# Mutating a minibinder against PTS lactose/cellobiose transporter subunit IIA

Target, PTS lactose/cellobiose transporter subunit IIA: MAINFEEISFGIVAMSGEARGLMMEAVQKSKMKLFDEANDLIRQSEDKLIEAEKKHMDAVVEEAQGIKHEFSILFVHAEDQLLTTQTLLLVAREFIELYKRIE

Starting binder: GDAEKDARVRELMTGYEADIEAALKNGNTPLVLRLLTHHSQLTEFLGTPDDRARFAAFEAETMKKL

Here is the predicted structure of the unmutated complex.
Amino acid sequence: MAINFEEISFGIVAMSGEARGLMMEAVQKSKMKLFDEANDLIRQSEDKLIEAEKKHMDAVVEEAQGIKHEFSILFVHAEDQLLTTQTLLLVAREFIELYKRIE
Amino acid sequence: GDAEKDARVRELMTGYEADIEAALKNGNTPLVLRLLTHHSQLTEFLGTPDDRARFAAFEAETMKKL
């Protein structure tokens, strides 16, 4: 079966959004000094990003093998969501550490 | 720390490396560069220090082939 880029793209966008929400919740918990909860939310966020990356890798395998697919702006958008959300993970981790040090 | 998470990330790194090698054989330089970005971010934000060393070596080797 041909890869359904629309379904994969919506999946990546959804998982990226879920990860982003978990990161934001983790930062809020760290503001409240609830660091165990914050760390658990970060782990859940990491799991979502790993799932999204798997879908992305599966989607690009045919292109890597030389199979041409029609251009998909939705897939480009999904890649943007994945990459920017991964970068946000760094920022979320830094805020949690910052709140641990602030009295 | 999390050995299961680390194994999952390494599996993804191996997959991207295989895809990058295939794209190199097909002369698809734009795809090689795009996939290197995904490999780099996965490694940087979810990988271990050993993963980052592996990526640096892989990237250097790949750039020689471009």

All structures and binding effects described here were predicted by computation, and none was measured.

## Trial 1

Mutating the binder's His38 to Phe was predicted to weaken binding. From the second helix, the histidine had hydrogen-bonded to the target's His56 and packed against His56, Glu79 and Leu83. Phenylalanine cannot make that bond, which may have mattered, but the variant could not be placed reliably on the target.

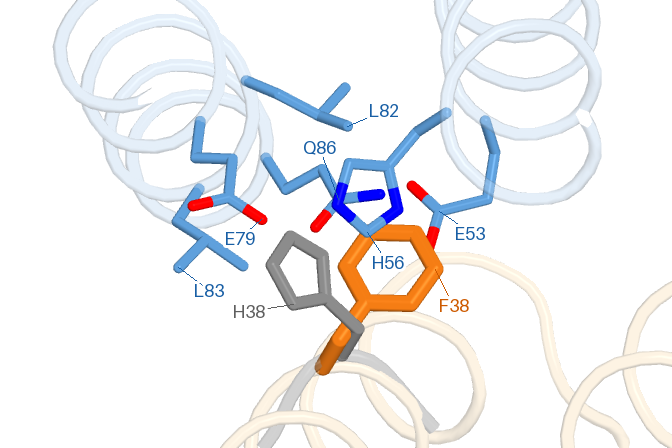
His38 to Phe, overlaid on the earlier pose near His56, Glu79 and Leu83, with the old side chain gray, the new one orange and target residues blue. In every panel, a dashed line is a polar contact in that particular model; some don't hold up in repeat predictions, and the text doesn't count them.

## Trial 2

With Ala23 to Gln, in the binder's first helix, predicted affinity fell sharply. The alanine's backbone had hydrogen-bonded to that of the target's Ala64. A longer side chain may have obstructed this close approach, though the variant's pose was too uncertain to tell.

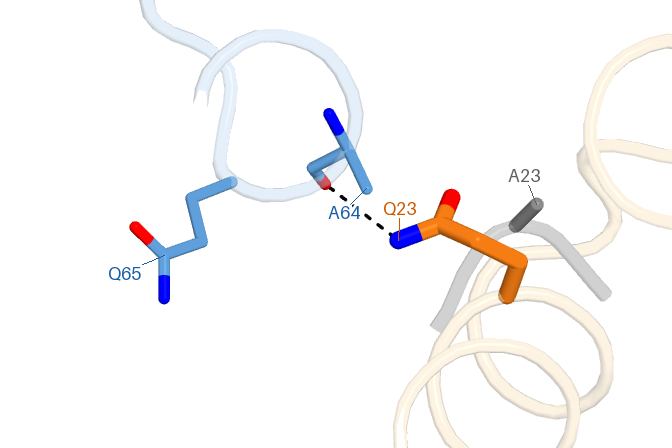
Ala23 to Gln, with the target's Ala64 and Gln65.

## Trial 3

The binder's His38 to Tyr came out behind in the prediction. No dependable pose emerged. Tyrosine can hydrogen-bond, but its hydroxyl reaches farther than histidine's nitrogens and perhaps suited the space by the target's His56 and Glu79 less well.

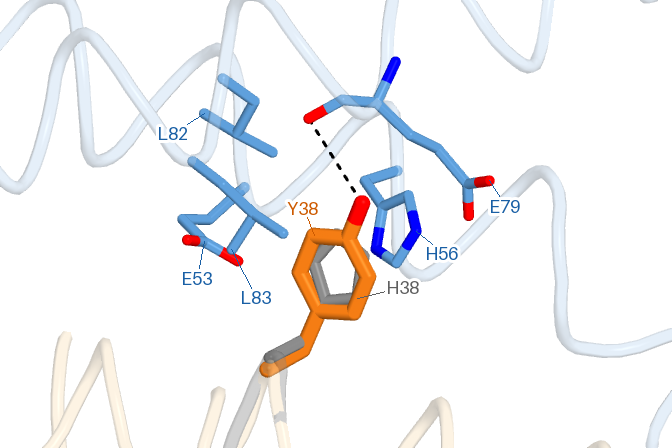
His38 to Tyr, with the target's His56, Glu79 and Leu83.

## Trial 4

Leu46 to Val, in the binder's second helix, brought a large predicted loss. The leucine had rested against the target's Glu46. Valine is shorter and less suited to helices, so reach or helix stability may have suffered, but its binding arrangement remained unresolved.

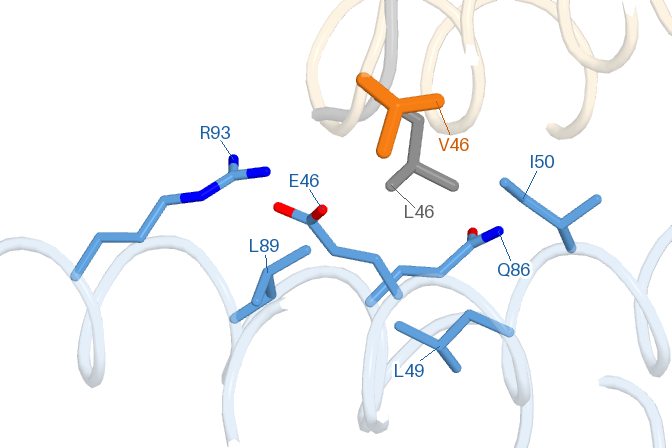
Leu46 to Val, overlaid on the earlier pose near the target's Glu46, Leu49 and Leu89.

## Trial 5

Changing Leu12 to Phe in the binder's first helix was predicted to be very damaging. Leucine had lain against the target's Glu53, Lys54 and Met57, whose side chains all offer nonpolar stretches. A rigid ring may have fitted poorly there, although no trustworthy pose was available to show it.

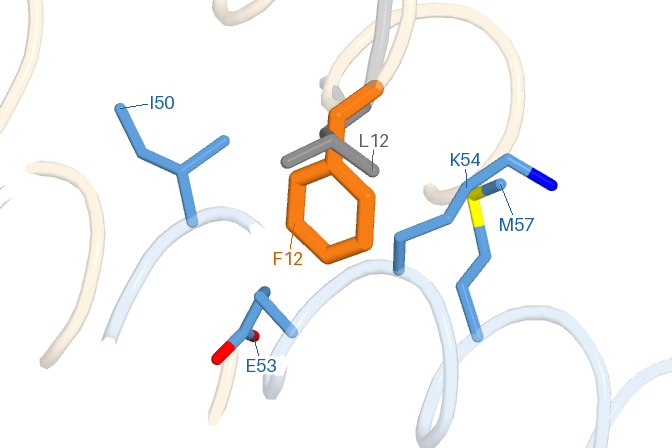
Leu12 to Phe, overlaid on the earlier pose near the target's Glu53, Lys54 and Met57.

## Trial 6

Predicted affinity rose sharply with Gln41 to His in the binder's second helix. Glutamine had packed on the target's Leu83 and hydrogen-bonded to both its backbone and Gln86. Histidine kept the Leu83 interactions and lost the bond to Gln86, so the contacts alone did not explain the gain. This variant became the working design.

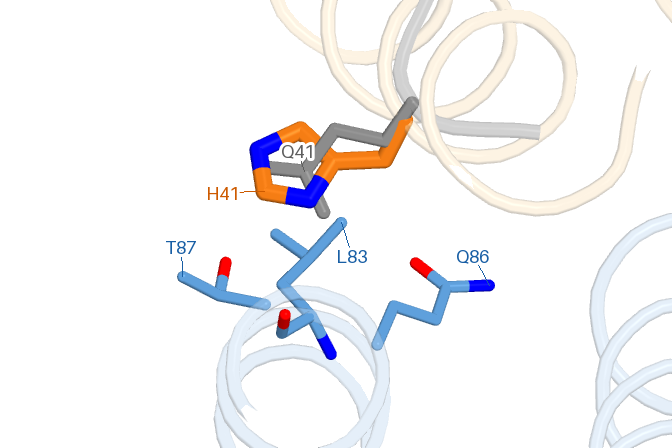
Gln41 to His, with the target's Leu83, Gln86 and Thr87.

## Trial 7

Gly15 to Phe, in the binder's first helix, was predicted to weaken binding greatly. Glycine had only grazed the target's Met57. The variant found no reliable placement, possibly because a bulky ring needed more room than this position offered.

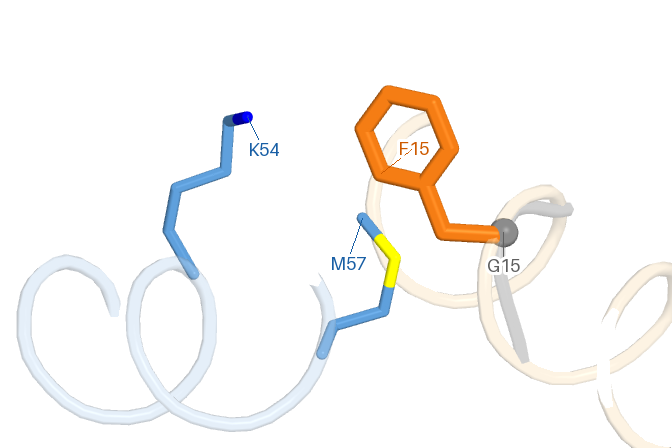
Gly15 to Phe, overlaid on the earlier pose near the target's Lys54 and Met57.

## Trial 8

The binder's His38 to Phe, now alongside His41, again produced a predicted loss. The new ring still packed on the target's His56, Glu79 and Leu83 and also reached Leu82, but the hydrogen bond to His56 disappeared. Extra nonpolar contact apparently could not replace a polar group in this partly polar site.

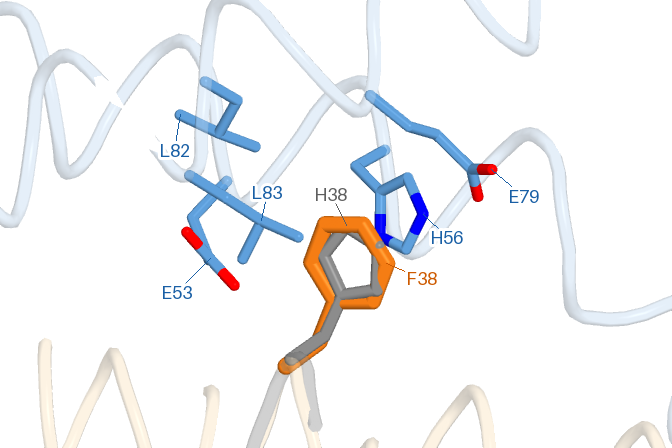
His38 to Phe, with the target's His56, Glu79, Leu82 and Leu83.

## Trial 9

Retested in the working design, the binder's Leu12 to Phe came out far behind in the prediction. Leucine's packing on the target's Glu53, Lys54 and Met57 again gave way to an uncertain pose. His41 had not made the ring acceptable.

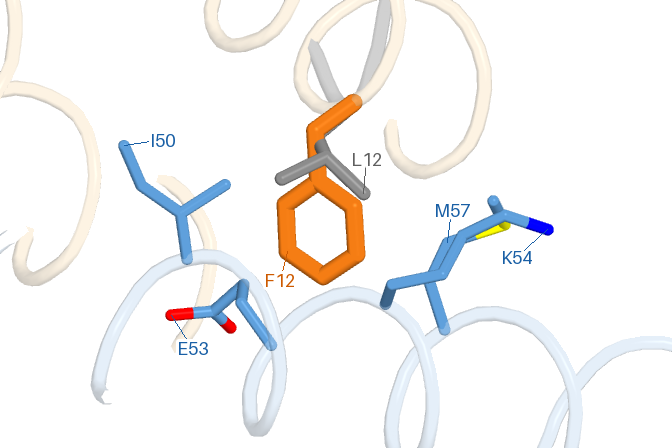
Leu12 to Phe, overlaid on the earlier pose near the target's Ile50, Glu53, Lys54 and Met57.

## Trial 10

Predicted affinity fell steeply when the binder's Leu12 was mutated to Arg. Arginine could in principle pair with the target's Glu53, but it would also bring positive charge near Lys54, and no credible pose was found. Together with the phenylalanine results, this suggested a preference for leucine's size and aliphatic shape.

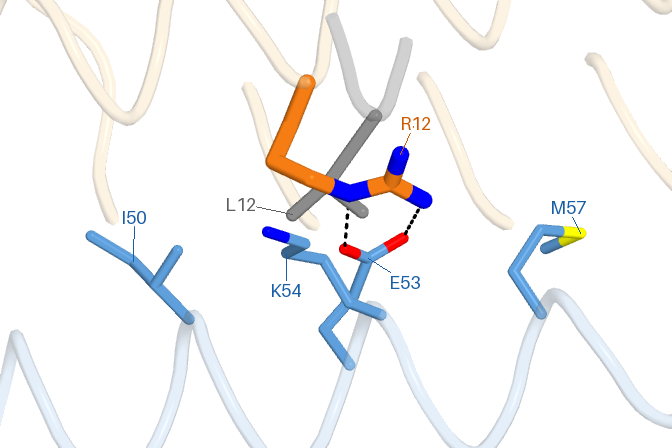
Leu12 to Arg, with the target's Glu53, Lys54 and Met57.

## Trial 11

The binder's His41 to Gly was predicted to be tolerated, with little change in affinity. Glycine lost the packing and hydrogen bond at the target's Leu83 and merely brushed Gln86. Some packing elsewhere also went, while the binder's Tyr16 gained hydrogen bonds to the target backbone at Glu53 and Met57, and its His38 gained one to Glu53.

These shifts may have compensated, or the earlier gain may have come mainly from removing glutamine. The working design kept His41.

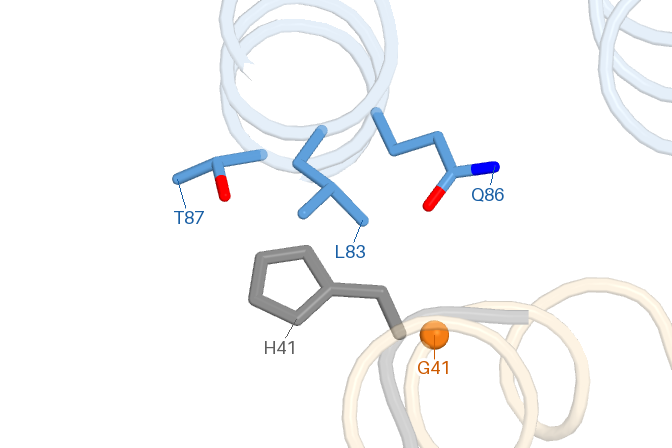
His41 to Gly, with the target's Leu83, Gln86 and Thr87.

## Trial 12

Mutating the binder's His38 to Met lowered predicted affinity. Methionine packed on the target's His56, Leu82 and Leu83 but lost the Glu79 contact and the hydrogen bond to His56. Since a flexible chain fared no better than the larger rings, histidine's combination of compactness and polarity seemed to matter.

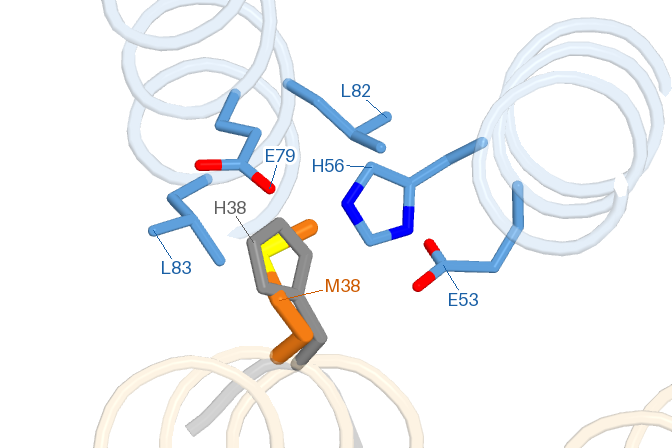
His38 to Met, with the target's His56, Glu79, Leu82 and Leu83.

## Trial 13

Leu42 to Ala, in the binder's second helix, was predicted to be damaging. Leucine had packed against the target's Glu53, whereas alanine made no lasting contact. The binder's Leu12 also traded the target's Met57 for Ile50, among other shifts, suggesting that Leu42 helped support the surrounding packing.

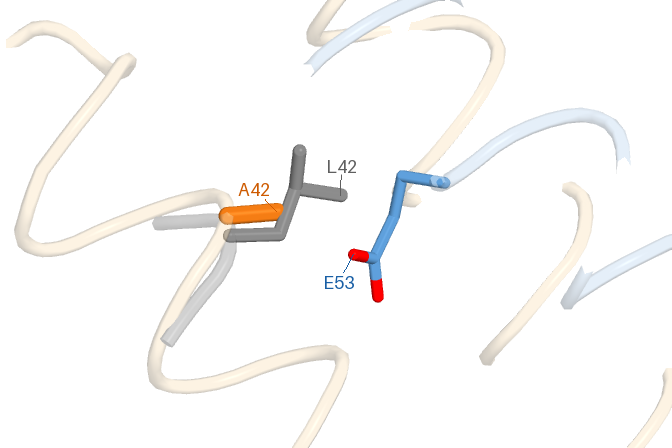
Leu42 to Ala, with the target's Glu53.

## Trial 14

A large predicted loss followed Leu31 to Gly in the binder's second helix. Leucine's packing on the target's Glu63 and Ala64 vanished. Farther along the helix, Thr37 lost its packing on the target's Leu83 and His41 its hydrogen bond there, although His38 gained a bond to the target's Glu79. Glycine probably both left a gap and loosened the helix.

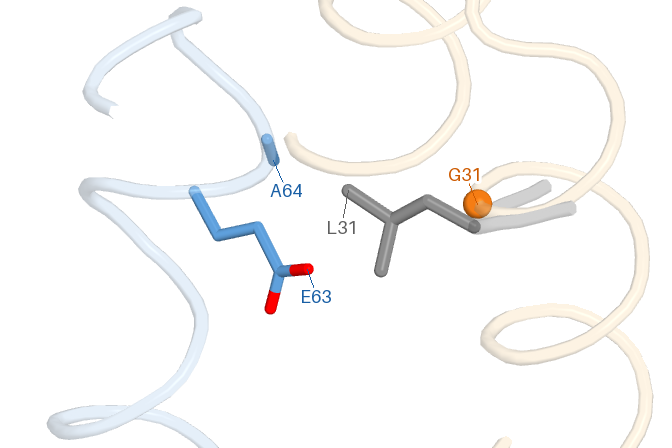
Leu31 to Gly, with the target's Glu63 and Ala64.

## Trial 15

Asp19 to Phe, in the binder's first helix, left predicted affinity about the same. Aspartate had packed on the target's Val61 and Ala64, and the ring extended this to Met57 and Val60. However, the binder's Ala22 lost contact with the target's Ala64, and its His38 lost the bond to His56. These losses may have offset a better match to the nonpolar patch, and the mutation was not kept.

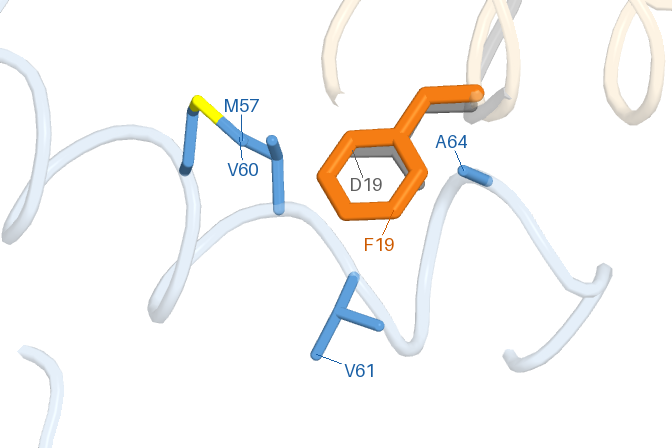
Asp19 to Phe, with the target's Met57, Val60, Val61 and Ala64.

## Trial 16

The binder's Asp19 to Ser was predicted to strengthen binding. Serine only skimmed the target's Met57, Val60, Val61 and Ala64. Meanwhile, the binder's Tyr16 gained packing on Val60, and its His38 switched hydrogen-bond partners from the target's His56 to Glu79.

Phenylalanine had also removed the charge, without a net gain, so the benefit plausibly came from being both neutral and small enough to let neighbours settle. Ser19 joined His41 in the working design.

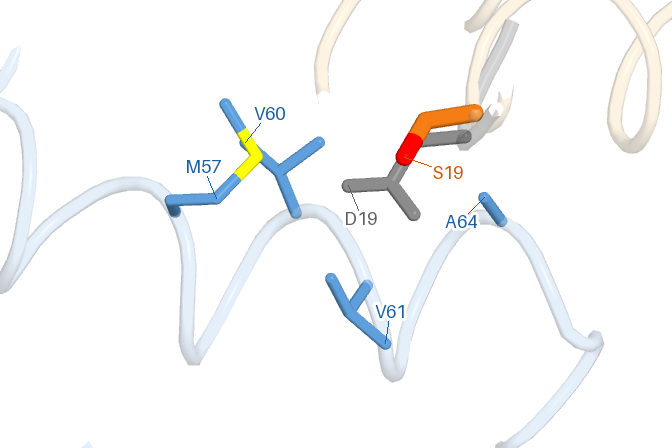
Asp19 to Ser, with the target's Met57, Val60, Val61 and Ala64.

## Trial 17

With the binder's Leu46 mutated to Phe, predicted affinity dropped heavily. In the working design, leucine touched the target's Glu46 and Leu89, and the ring added Leu49, Ile50 and Gln86. New hydrogen bonds appeared elsewhere, but the binder's Tyr16, His38 and Leu42 lost their respective interactions with the target's Val60, Glu79 and Glu53. The ring may have shifted the binder out of its better fit, despite touching more of the target.

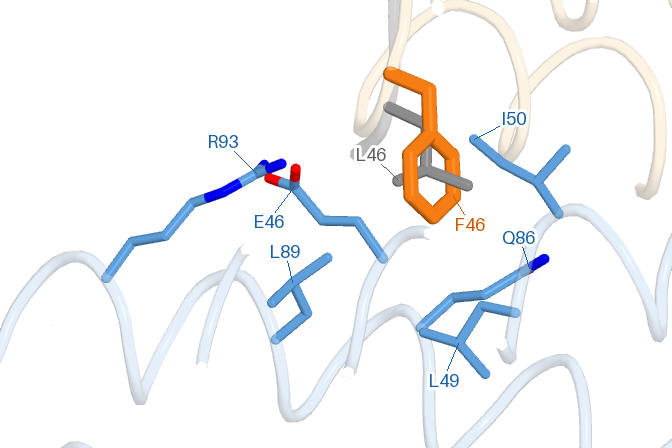
Leu46 to Phe, with the target's Glu46, Leu49, Ile50, Gln86 and Leu89.

## Trial 18

Tyr16 to Phe, in the binder's first helix, came out roughly level in the prediction. Removing the hydroxyl cost the hydrogen bonds to the target's Glu53 and His56, while the ring still packed on both and on Met57 and Val60. The binder's N-terminal end gained contacts with the target's Arg43, and its Leu42 lost contact with Glu53. Ring packing seemed more important than the hydroxyl, and the working design retained tyrosine.

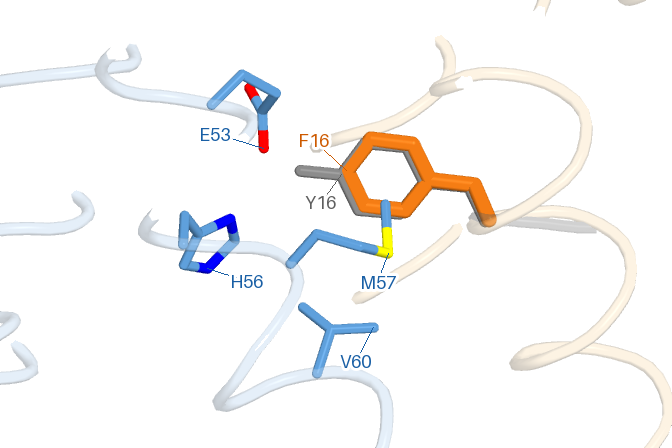
Tyr16 to Phe, with the target's Glu53, His56, Met57 and Val60.

## The resulting design

The best design carried Gln41 to His and Asp19 to Ser. It came out far ahead of the starting binder in the prediction, with a confidently modelled interface.

Final binder: GDAEKDARVRELMTGYEASIEAALKNGNTPLVLRLLTHHSHLTEFLGTPDDRARFAAFEAETMKKL

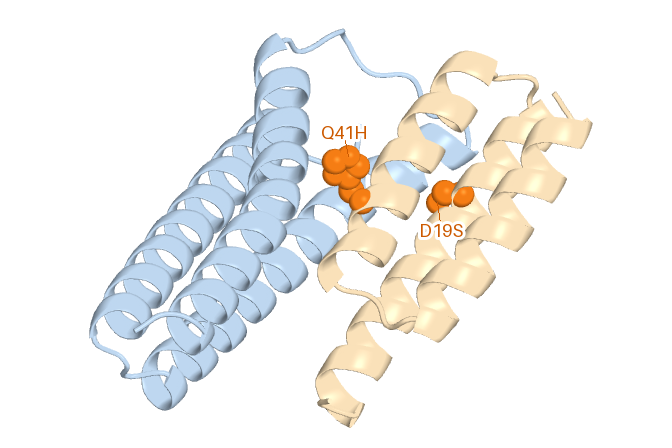
The whole final complex, with the target pale blue, the binder pale orange and the mutated side chains as orange spheres.

## What this target wants from a binder

The predictions favored two binder helices with closely fitted leucines: Leu12 against the target's Glu53, Lys54 and Met57, Leu31 against Glu63, Leu42 against Glu53, and Leu46 against Glu46 and Leu89. Every replacement tried at these positions was predicted to weaken binding.

They also favored a compact polar histidine at binder position 38, beside the target's His56 and Glu79, and small residues at binder positions 15, 19 and 23. Either tyrosine or phenylalanine served at position 16. At position 41, histidine was preferred to glutamine, though glycine did about as well.

The modelled interface also included salt bridges from the binder's Lys5 to the target's Glu46, Arg8 to Asp47, and Arg34 to Glu63 and Glu79. The binder's Phe45 packed on the target's Gln86, Thr87 and Leu90. None of these binder residues was mutated, so their importance remained untested.

The predictions argued against trimming the interface leucines, replacing His38 with a more hydrophobic residue, or adding bulk at binder positions 12, 15, 23 and 46.